Scientist: The target is a Nif11 domain-containing protein from a Planctomycetaceae bacterium: MLTNAELKTLAAAVRYASAHYDLKDARQQEEVAHLVQRYGYDRIGEIARAQAVCFPSADCEHGYSEDDHVEDTVSAVFCCLDG

The starting binder is a nanobody, numbered sequentially along its chain: QVQLVESGGGLVQAGDSLRLSCAASGRTSRYYPMGWFRQALGKEREFVAVISWSGRSTYYTDSVKGRFTISRDNAKNTVYLQMNSLKPEDTAVYYCARAGPGRLLPMAKSNEADYWGQGTQVTVSS

In silico complex, binder last:
């Protein structure tokens, strides 16, 4: 079970990824990588998806659904950890 | 580095089916958008299909809708293109591709990708 601090750490990364499709810096990458190491990709992915629903795109491209945005947001969180 | 290796191409007759496979190196491709493109002799490479990292979102070019299905098996790090009701105009070299984060739609709309496979030939005779 993630702590409230761990949930806030992940939410900050998801929020940044929803806006940029990237992670902010190496520290944010390390913080999320640590959560993935502790809880696994499946659990962190589940939570990140739920959090990403809370950060809808303000500048959605025409034809780009909110579901596609959430998909790309979670993709960005994990892609940035692989180096 | 990422390597993409396509397989499953061949010579078939119109109306036949083929299934293409793309084996991606490492689990890093699991979380990326993936797609299929094709290039017929003397033509530009064109978008065929894309799939999001989880498989929840897919897009197809109009000429293959209802006939082709893109899917992925993240446990095997593999992407598939099921091609049914093949036509001579489907004849092309088919390429697997991987795009970057947030690039699902640019892959479909602007043919953007970071990595490309070597291609597999599909030939459909009448």
């Amino acid at each position: 079970m993630l702590t409230n601090a761990e949930l806030k750490t992940l939410a900050a990364a998801v929020r940044y990824a929803s806006a940029h499709y990237d992670l902010k810096d190496a520290r944010q990458q390390e913080e999320v990588a640590h959560l993935v190491q502790r809880y696994g990709y499946d659990r962190i992915g589940e939570i990140a998806r739920a959090q990403a629903v809370c950060f809808p795109s303000a500048d959605c491209e025409h034809g780009y659904s909110e579901d596609d945005h959430v998909e790309d947001t979670v993709s960005a969180v994990f892609c940035c950890l692989d180096g | 580095q990422v390597q993409l290796v396509e397989s499953g191409g061949g010579l078939v007759q119109a109306g036949d089916s083929l299934r293409l496979s793309c084996a991606a190196s490492g689990r890093t491709s699991r979380y990326y958008p993936m797609g299929w493109f094709r290039q017929a002799l003397g033509k530009e490479r064109e978008f065929v299909a894309v799939i999001s990292w989880s498989g929840r979102s897919t897009y197809y070019t109009d000429s293959v809708k209802g006939r082709f299905t893109i899917s992925r098996d993240n446990a095997k790090n593999t992407v598939y293109l099921q091609m049914n009701s093949l036509k001579p105009e489907d004849t092309a070299v088919y390429y697997c591709a991987r795009a970057g984060p947030g690039r699902l739609l640019p892959m479909a709309k602007s043919n953007e990708a970071d990595y490309w496979g070597q291609g597999t030939q599909v030939t459909v005779s009448s």

Where do they meet?

Colleague: On a mostly helical target surface, with acidic Asp68, Glu71 and Asp72 beside a more hydrophobic stretch including Val74, Phe78 and Cys79. All structures and binding effects here come from computation rather than experiment.

Scientist: The first trial changes the binder's Ser52 to Tyr in CDR2 and Gly102 to Lys in CDR3. The serine hydrogen-bonds to the target's Glu71; the glycine grazes Tyr21, Tyr64 and Asp72. What happens to binding?

Colleague: It likely drops sharply, and no reliable binding arrangement emerges. Either larger side chain might crowd the interface.

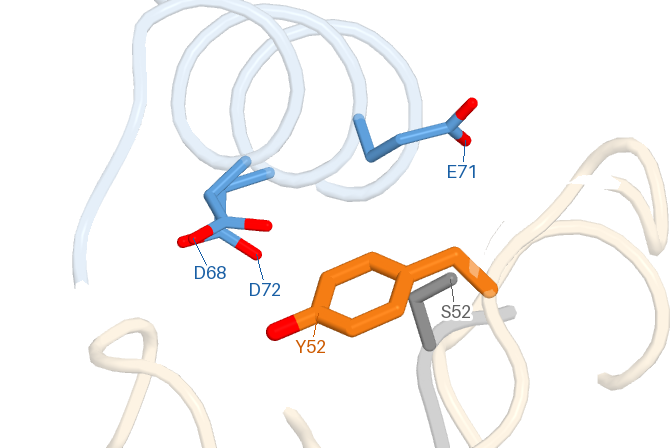
Ser52 to Tyr near the target's Asp68, Glu71 and Asp72, with the old side chain gray, the new orange and target residues blue. Dashes in these pictures mark polar contacts in a single prediction; the text follows the consensus of the predictions, so the two can differ.

Scientist: Trp53, in CDR2, hydrogen-bonds to the target's Glu71 and lies against Val74 and Ser75. Does Trp53 to Arg hurt?

Colleague: Yes, predicted binding suffers badly, with no dependable docking. Arginine's positive charge apparently cannot replace a broad ring covering the helix.

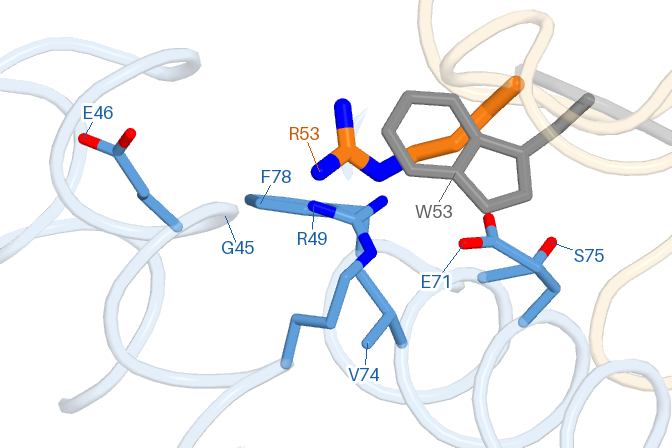
Trp53 to Arg near the target's Glu71, Val74, Ser75 and Phe78.

Scientist: Tyr59, also in CDR2, touches and hydrogen-bonds to the target's Asp68. I wonder whether Tyr59 to His makes a weaker binder.

Colleague: Not weaker; predicted stronger, in fact, making this the best design so far. Histidine keeps the same contacts, while the binder's Arg56 loses its salt bridge to Glu71, so the contacts don't explain the gain.

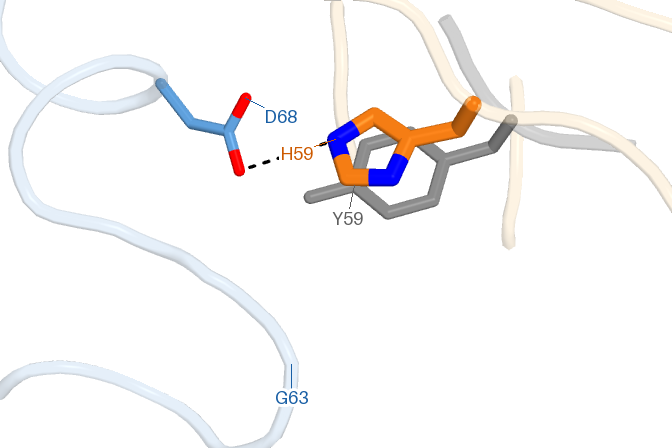
Tyr59 to His near the target's Gly63 and Asp68.

Scientist: Building on His59, what's the verdict on Ser52 to Lys with Gly102 to Leu? The serine bonds to the target's Glu71, and the glycine skims Asp72 and its surroundings.

Colleague: Unfavorable, with much weaker predicted binding. Lys52 forms a salt bridge with Asp72, but Leu102 finds no steady partner. The binder shifts, and its Trp53, Arg56 and Leu104 lose contacts. Added bulk may disrupt the fit.

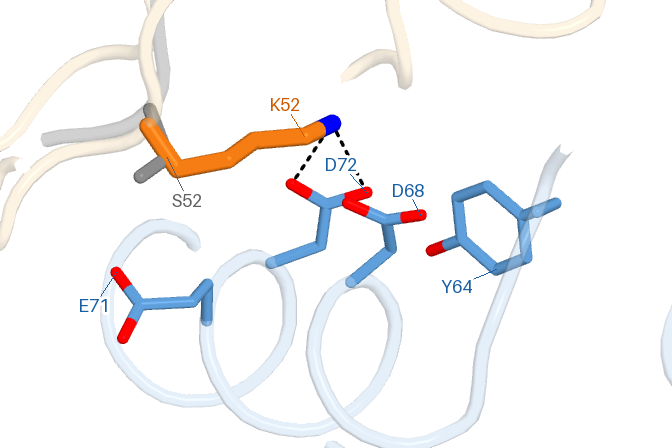
Ser52 to Lys near the target's Asp68, Glu71 and Asp72.

Scientist: Ser57, in CDR2, touches and hydrogen-bonds to the target's Asp68. Does Ser57 to Ala make the binder stickier?

Colleague: No, it's predicted to be about equally sticky, so serine stays. Alanine keeps the contact without the hydrogen bond, suggesting that bond contributes little.

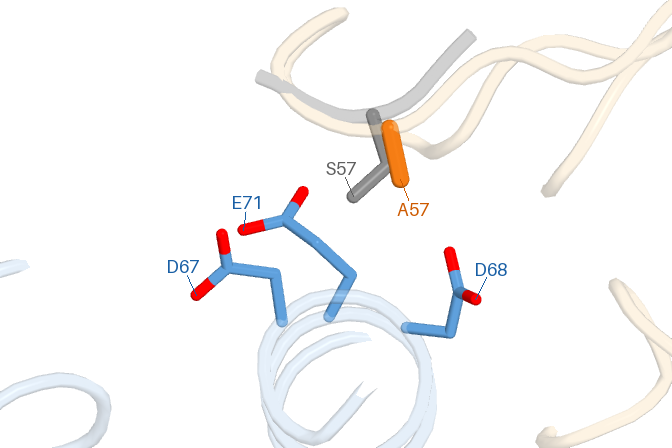
Ser57 to Ala near the target's Asp67, Asp68 and Glu71.

Scientist: Take that same serine beside the target's Asp68. Gain, loss or no change from Ser57 to Lys?

Colleague: A large predicted loss. Lysine touches Asp67 and Glu71 and forms a salt bridge with Asp68, so the contacts look attractive. Perhaps a long, charged side chain is costly to confine here.

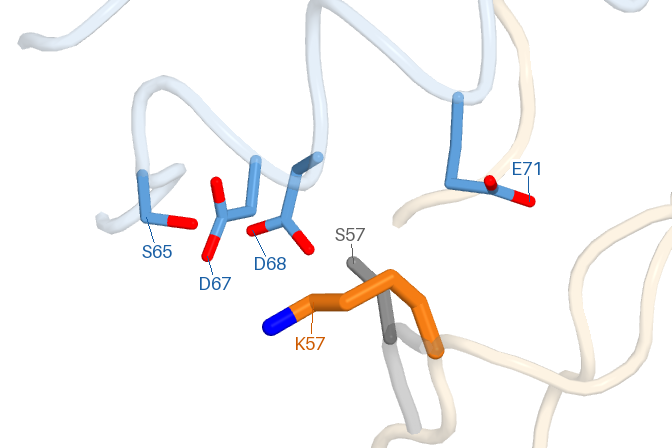
Ser57 to Lys near the target's Asp67, Asp68 and Glu71.

Scientist: Tyr32, in CDR1, rests on the target's Cys79, and Leu105, in CDR3, on Tyr64. What happens with Tyr32 to Arg plus Leu105 to Asn?

Colleague: Binding likely stays put, and neither is kept. Arg32 trades Cys79 for a salt bridge with Asp82, while Asn105 still touches Tyr64. Gains and losses may cancel.

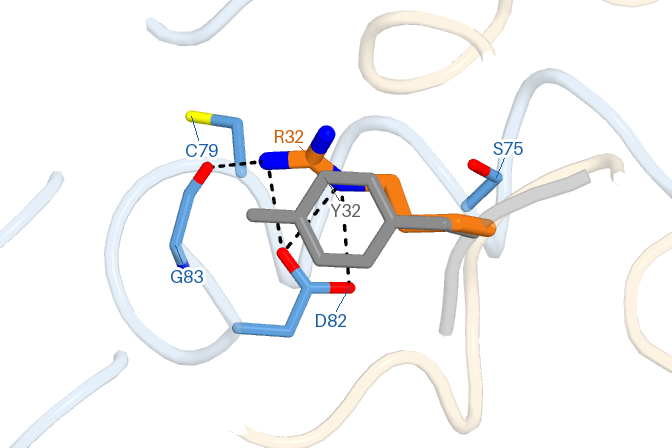
Tyr32 to Arg near the target's Cys79 and Asp82.

Scientist: Arg30, in CDR1, forms a salt bridge with the target's Asp42, and His59 bonds to Asp68. Does Arg30 to Ser with His59 to Tyr hurt?

Colleague: Yes, it hurts predicted binding. Tyr59 keeps the Asp68 bond, Ser30 has no steady contact, and the binder's Leu104 loses its backbone bond to Asp72. Undoing the earlier histidine gain could be explanation enough, so Arg30's importance is uncertain.

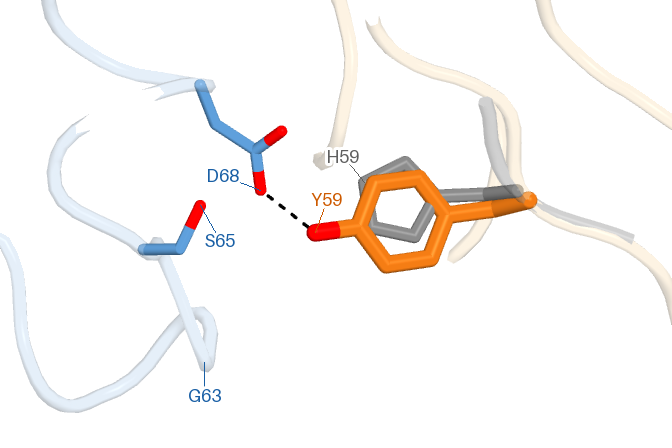
His59 to Tyr near the target's Gly63, Ser65 and Asp68.

Scientist: Ser54, in CDR2, hydrogen-bonds to the target's Glu71 through backbone and side chain. Might Ser54 to Gly make a weaker binder?

Colleague: Yes, a weaker one by prediction. The backbone bond survives and the binder's Arg56 adds another, but the hydroxyl is gone. It probably helps hold Glu71, and glycine may also loosen the loop.

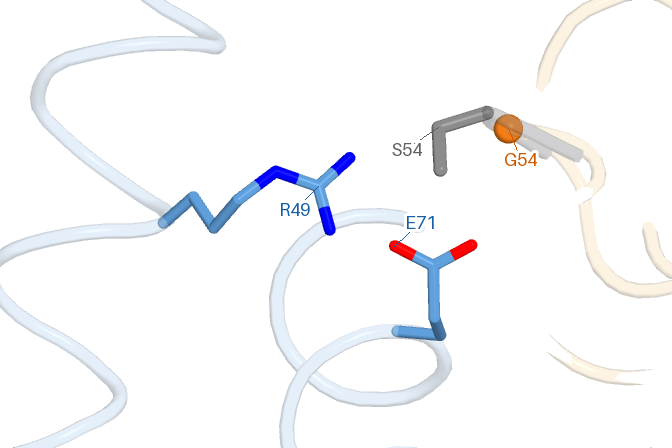
Ser54 to Gly near the target's Arg49 and Glu71.

Scientist: What's the verdict on Tyr32 to Gly, at the ring resting on the target's Cys79?

Colleague: Strongly unfavorable for predicted binding, with no trustworthy placement. Since arginine was tolerated in a paired substitution, the position may need a substantial side chain, though not necessarily a ring.

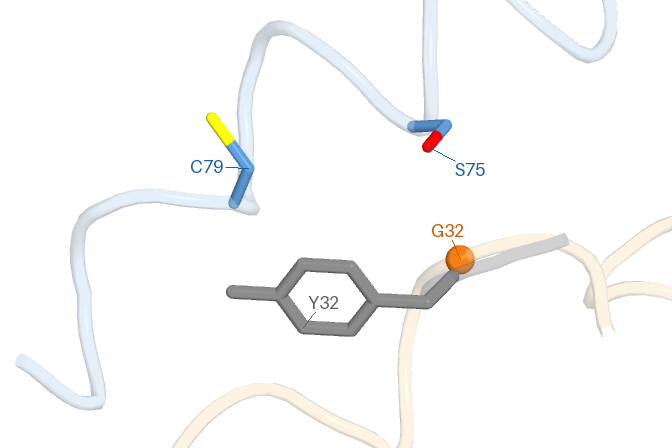
Tyr32 to Gly, overlaid on the earlier design's pose, near the target's Ser75 and Cys79.

Scientist: Ser54 holds the target's Glu71, and Leu105 touches Tyr64. Does Ser54 to Gln with Leu105 to Thr make the binder stickier?

Colleague: No, far less sticky in the prediction. Thr105 still meets Tyr64, but Gln54 leaves Glu71 and bonds to the target's Arg49. Losing that grip is the likelier cause, though the substitutions aren't separated.

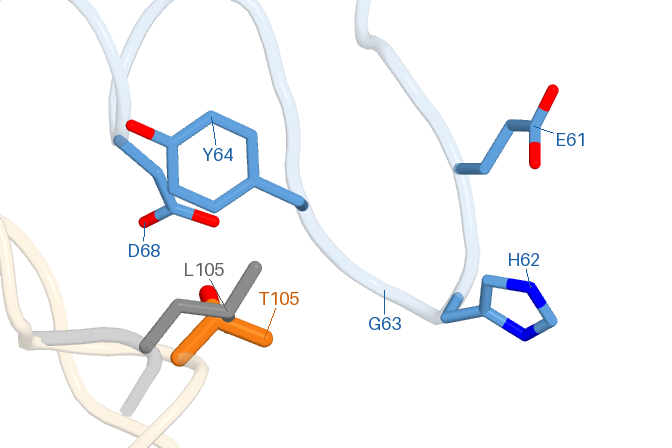
Leu105 to Thr near the target's Glu61 and Tyr64.

Scientist: Beside Ser54 and its bonds to the target's Glu71, Gly55 only brushes that glutamate. Gain, loss or no change from Ser54 to Asp with Gly55 to Tyr?

Colleague: A large predicted loss, leaving the binder's placement uncertain. Aspartate could repel Glu71, or tyrosine could strain a turn that suits glycine.

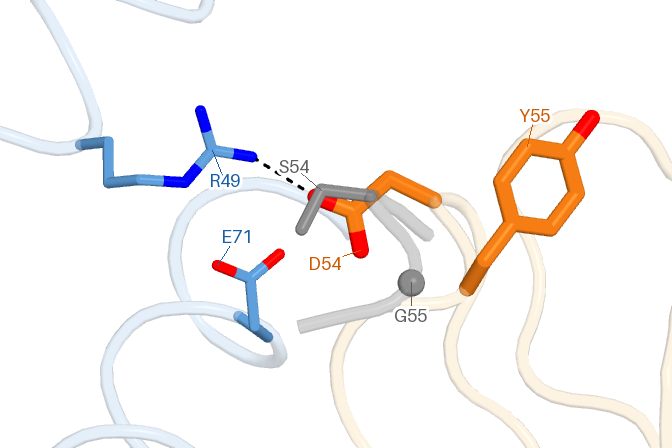
Ser54 to Asp and Gly55 to Tyr near the target's Arg49 and Glu71.

Scientist: Ser52 and Ser57 bond to the target's Glu71 and Asp68, respectively. What happens with Ser52 to Arg plus Ser57 to Met?

Colleague: Binding likely falls steeply, with no convincing complex. Both put long side chains where short ones sat, so crowding is plausible.

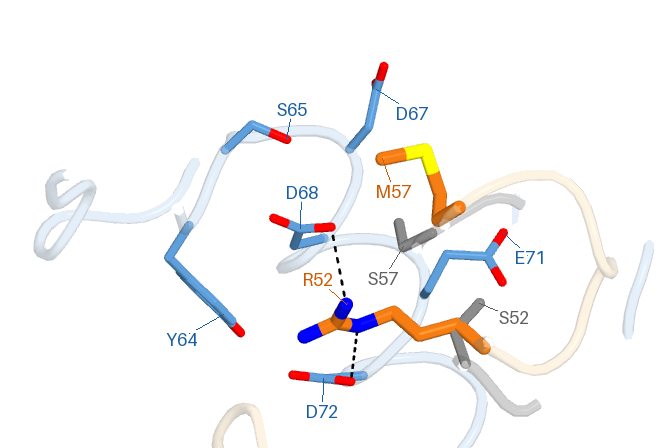
Ser52 to Arg and Ser57 to Met near the target's Asp68, Glu71 and Asp72.

Scientist: Tyr31, in CDR1, lies against the target's Tyr41 and Phe78, its backbone bonding to Ser75. Ser57 bonds to Asp68. Does Tyr31 to Phe with Ser57 to Thr hurt?

Colleague: No, it helps predicted binding, and both join the best design so far. Phe31 keeps those contacts, so the tyrosine hydroxyl seems dispensable. Thr57 retains the Asp68 bond and also touches Asp67. Either could supply the gain.

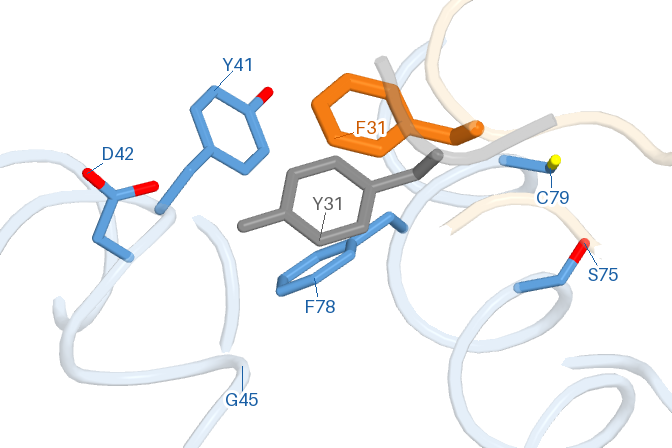
Tyr31 to Phe near the target's Tyr41, Ser75 and Phe78.

Scientist: Gly102 sits lightly against the target's Tyr21 and Asp72. I wonder whether Gly102 to Met makes a weaker binder.

Colleague: Not weaker, just about equivalent as modelled, so glycine stays. Methionine makes equally faint contact. Elsewhere, the binder's Arg103 gains Tyr21 and a salt bridge to the target's Asp59, and Thr28 reaches Asp82, but Pro101 loses Ala76 and Cys79. These changes may offset each other.

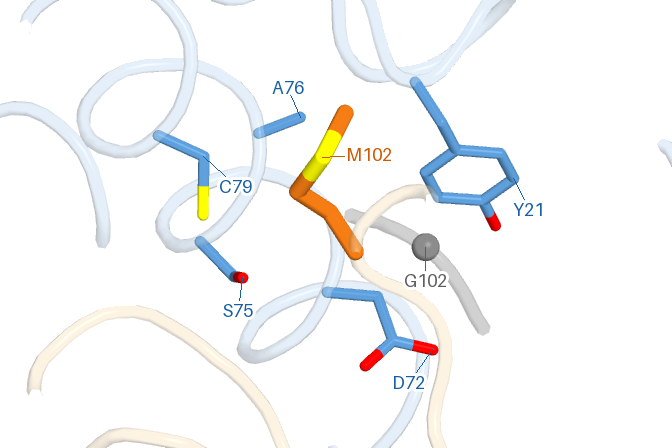
Gly102 to Met near the target's Tyr21, Asp72 and Ala76.

Scientist: Thr28, in CDR1, has no steady contact. Leu104, in CDR3, touches the target's Asp68 and bonds to Asp72 through its backbone. What's the verdict on Thr28 to Phe with Leu104 to Ile?

Colleague: Favorable: predicted binding improves, and both enter the best design so far. Phe28 reaches Leu81 and Asp82, while Ile104 lies against Asp68 and Asp72. The binder's Gly102 now supplies a backbone bond to Asp72, and its Pro101 and Leu105 gain contacts, though Arg30 loses its salt bridge. Broader packing probably helps, but neither substitution can take sole credit.

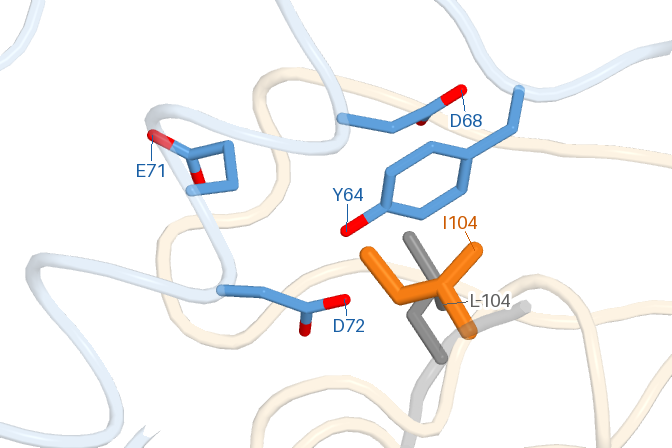
Leu104 to Ile near the target's Tyr64, Asp68 and Asp72.

Scientist: Ser54 bonds to the target's Glu71, while Thr57 touches Asp67 and bonds to Asp68. Does Ser54 to Pro with Thr57 to His make the binder stickier?

Colleague: No, it's predicted to be much less sticky, with no reliable docking. Proline lacks both the hydroxyl and the backbone NH to donate to Glu71, and histidine may be too bulky.

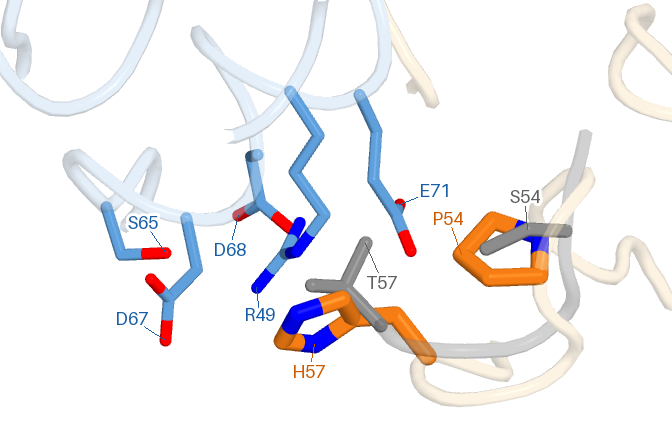
Thr57 to His and Ser54 to Pro near the target's Asp67, Asp68 and Glu71.

Scientist: Which design comes out best overall?

Colleague: The one carrying Thr28 to Phe, Tyr31 to Phe, Ser57 to Thr, Tyr59 to His and Leu104 to Ile. Its interface is confidently modelled, and its predicted binding is far better than at the start.

Its sequence is: QVQLVESGGGLVQAGDSLRLSCAASGRFSRFYPMGWFRQALGKEREFVAVISWSGRTTHYTDSVKGRFTISRDNAKNTVYLQMNSLKPEDTAVYYCARAGPGRILPMAKSNEADYWGQGTQVTVSS

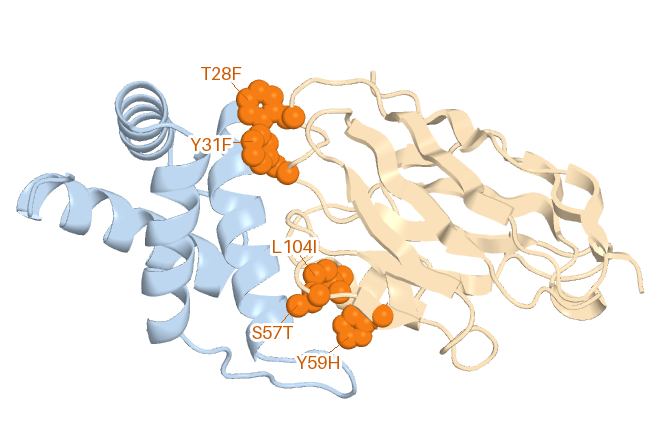
The final complex, with the target pale blue, the binder pale orange and side chains that differ from the start as orange spheres.

Scientist: So what does this target want from a binder?

Colleague: The predictions favor small hydrogen-bond donors around the target's Glu71, namely the binder's Ser52 and Ser54, with Trp53 covering the adjoining helix. At the target's Asp68, they favor histidine at binder position 59 and something small at 57.

Further along, they favor rings: the binder's Phe31 against Tyr41 and Phe78, Tyr32 against Cys79, and possibly Phe28 against Leu81. In CDR3, the modelled fit has Pro101, Ile104 and Leu105 lying against the target, with Gly102's backbone bonding to Asp72.

They argue against stripping the side chain from binder position 32, giving up Ser54, or putting bulk at 52 or 57. Acidic as the site is, every variant with a new lysine or arginine in CDR2 is predicted to bind far worse, even when it forms a salt bridge.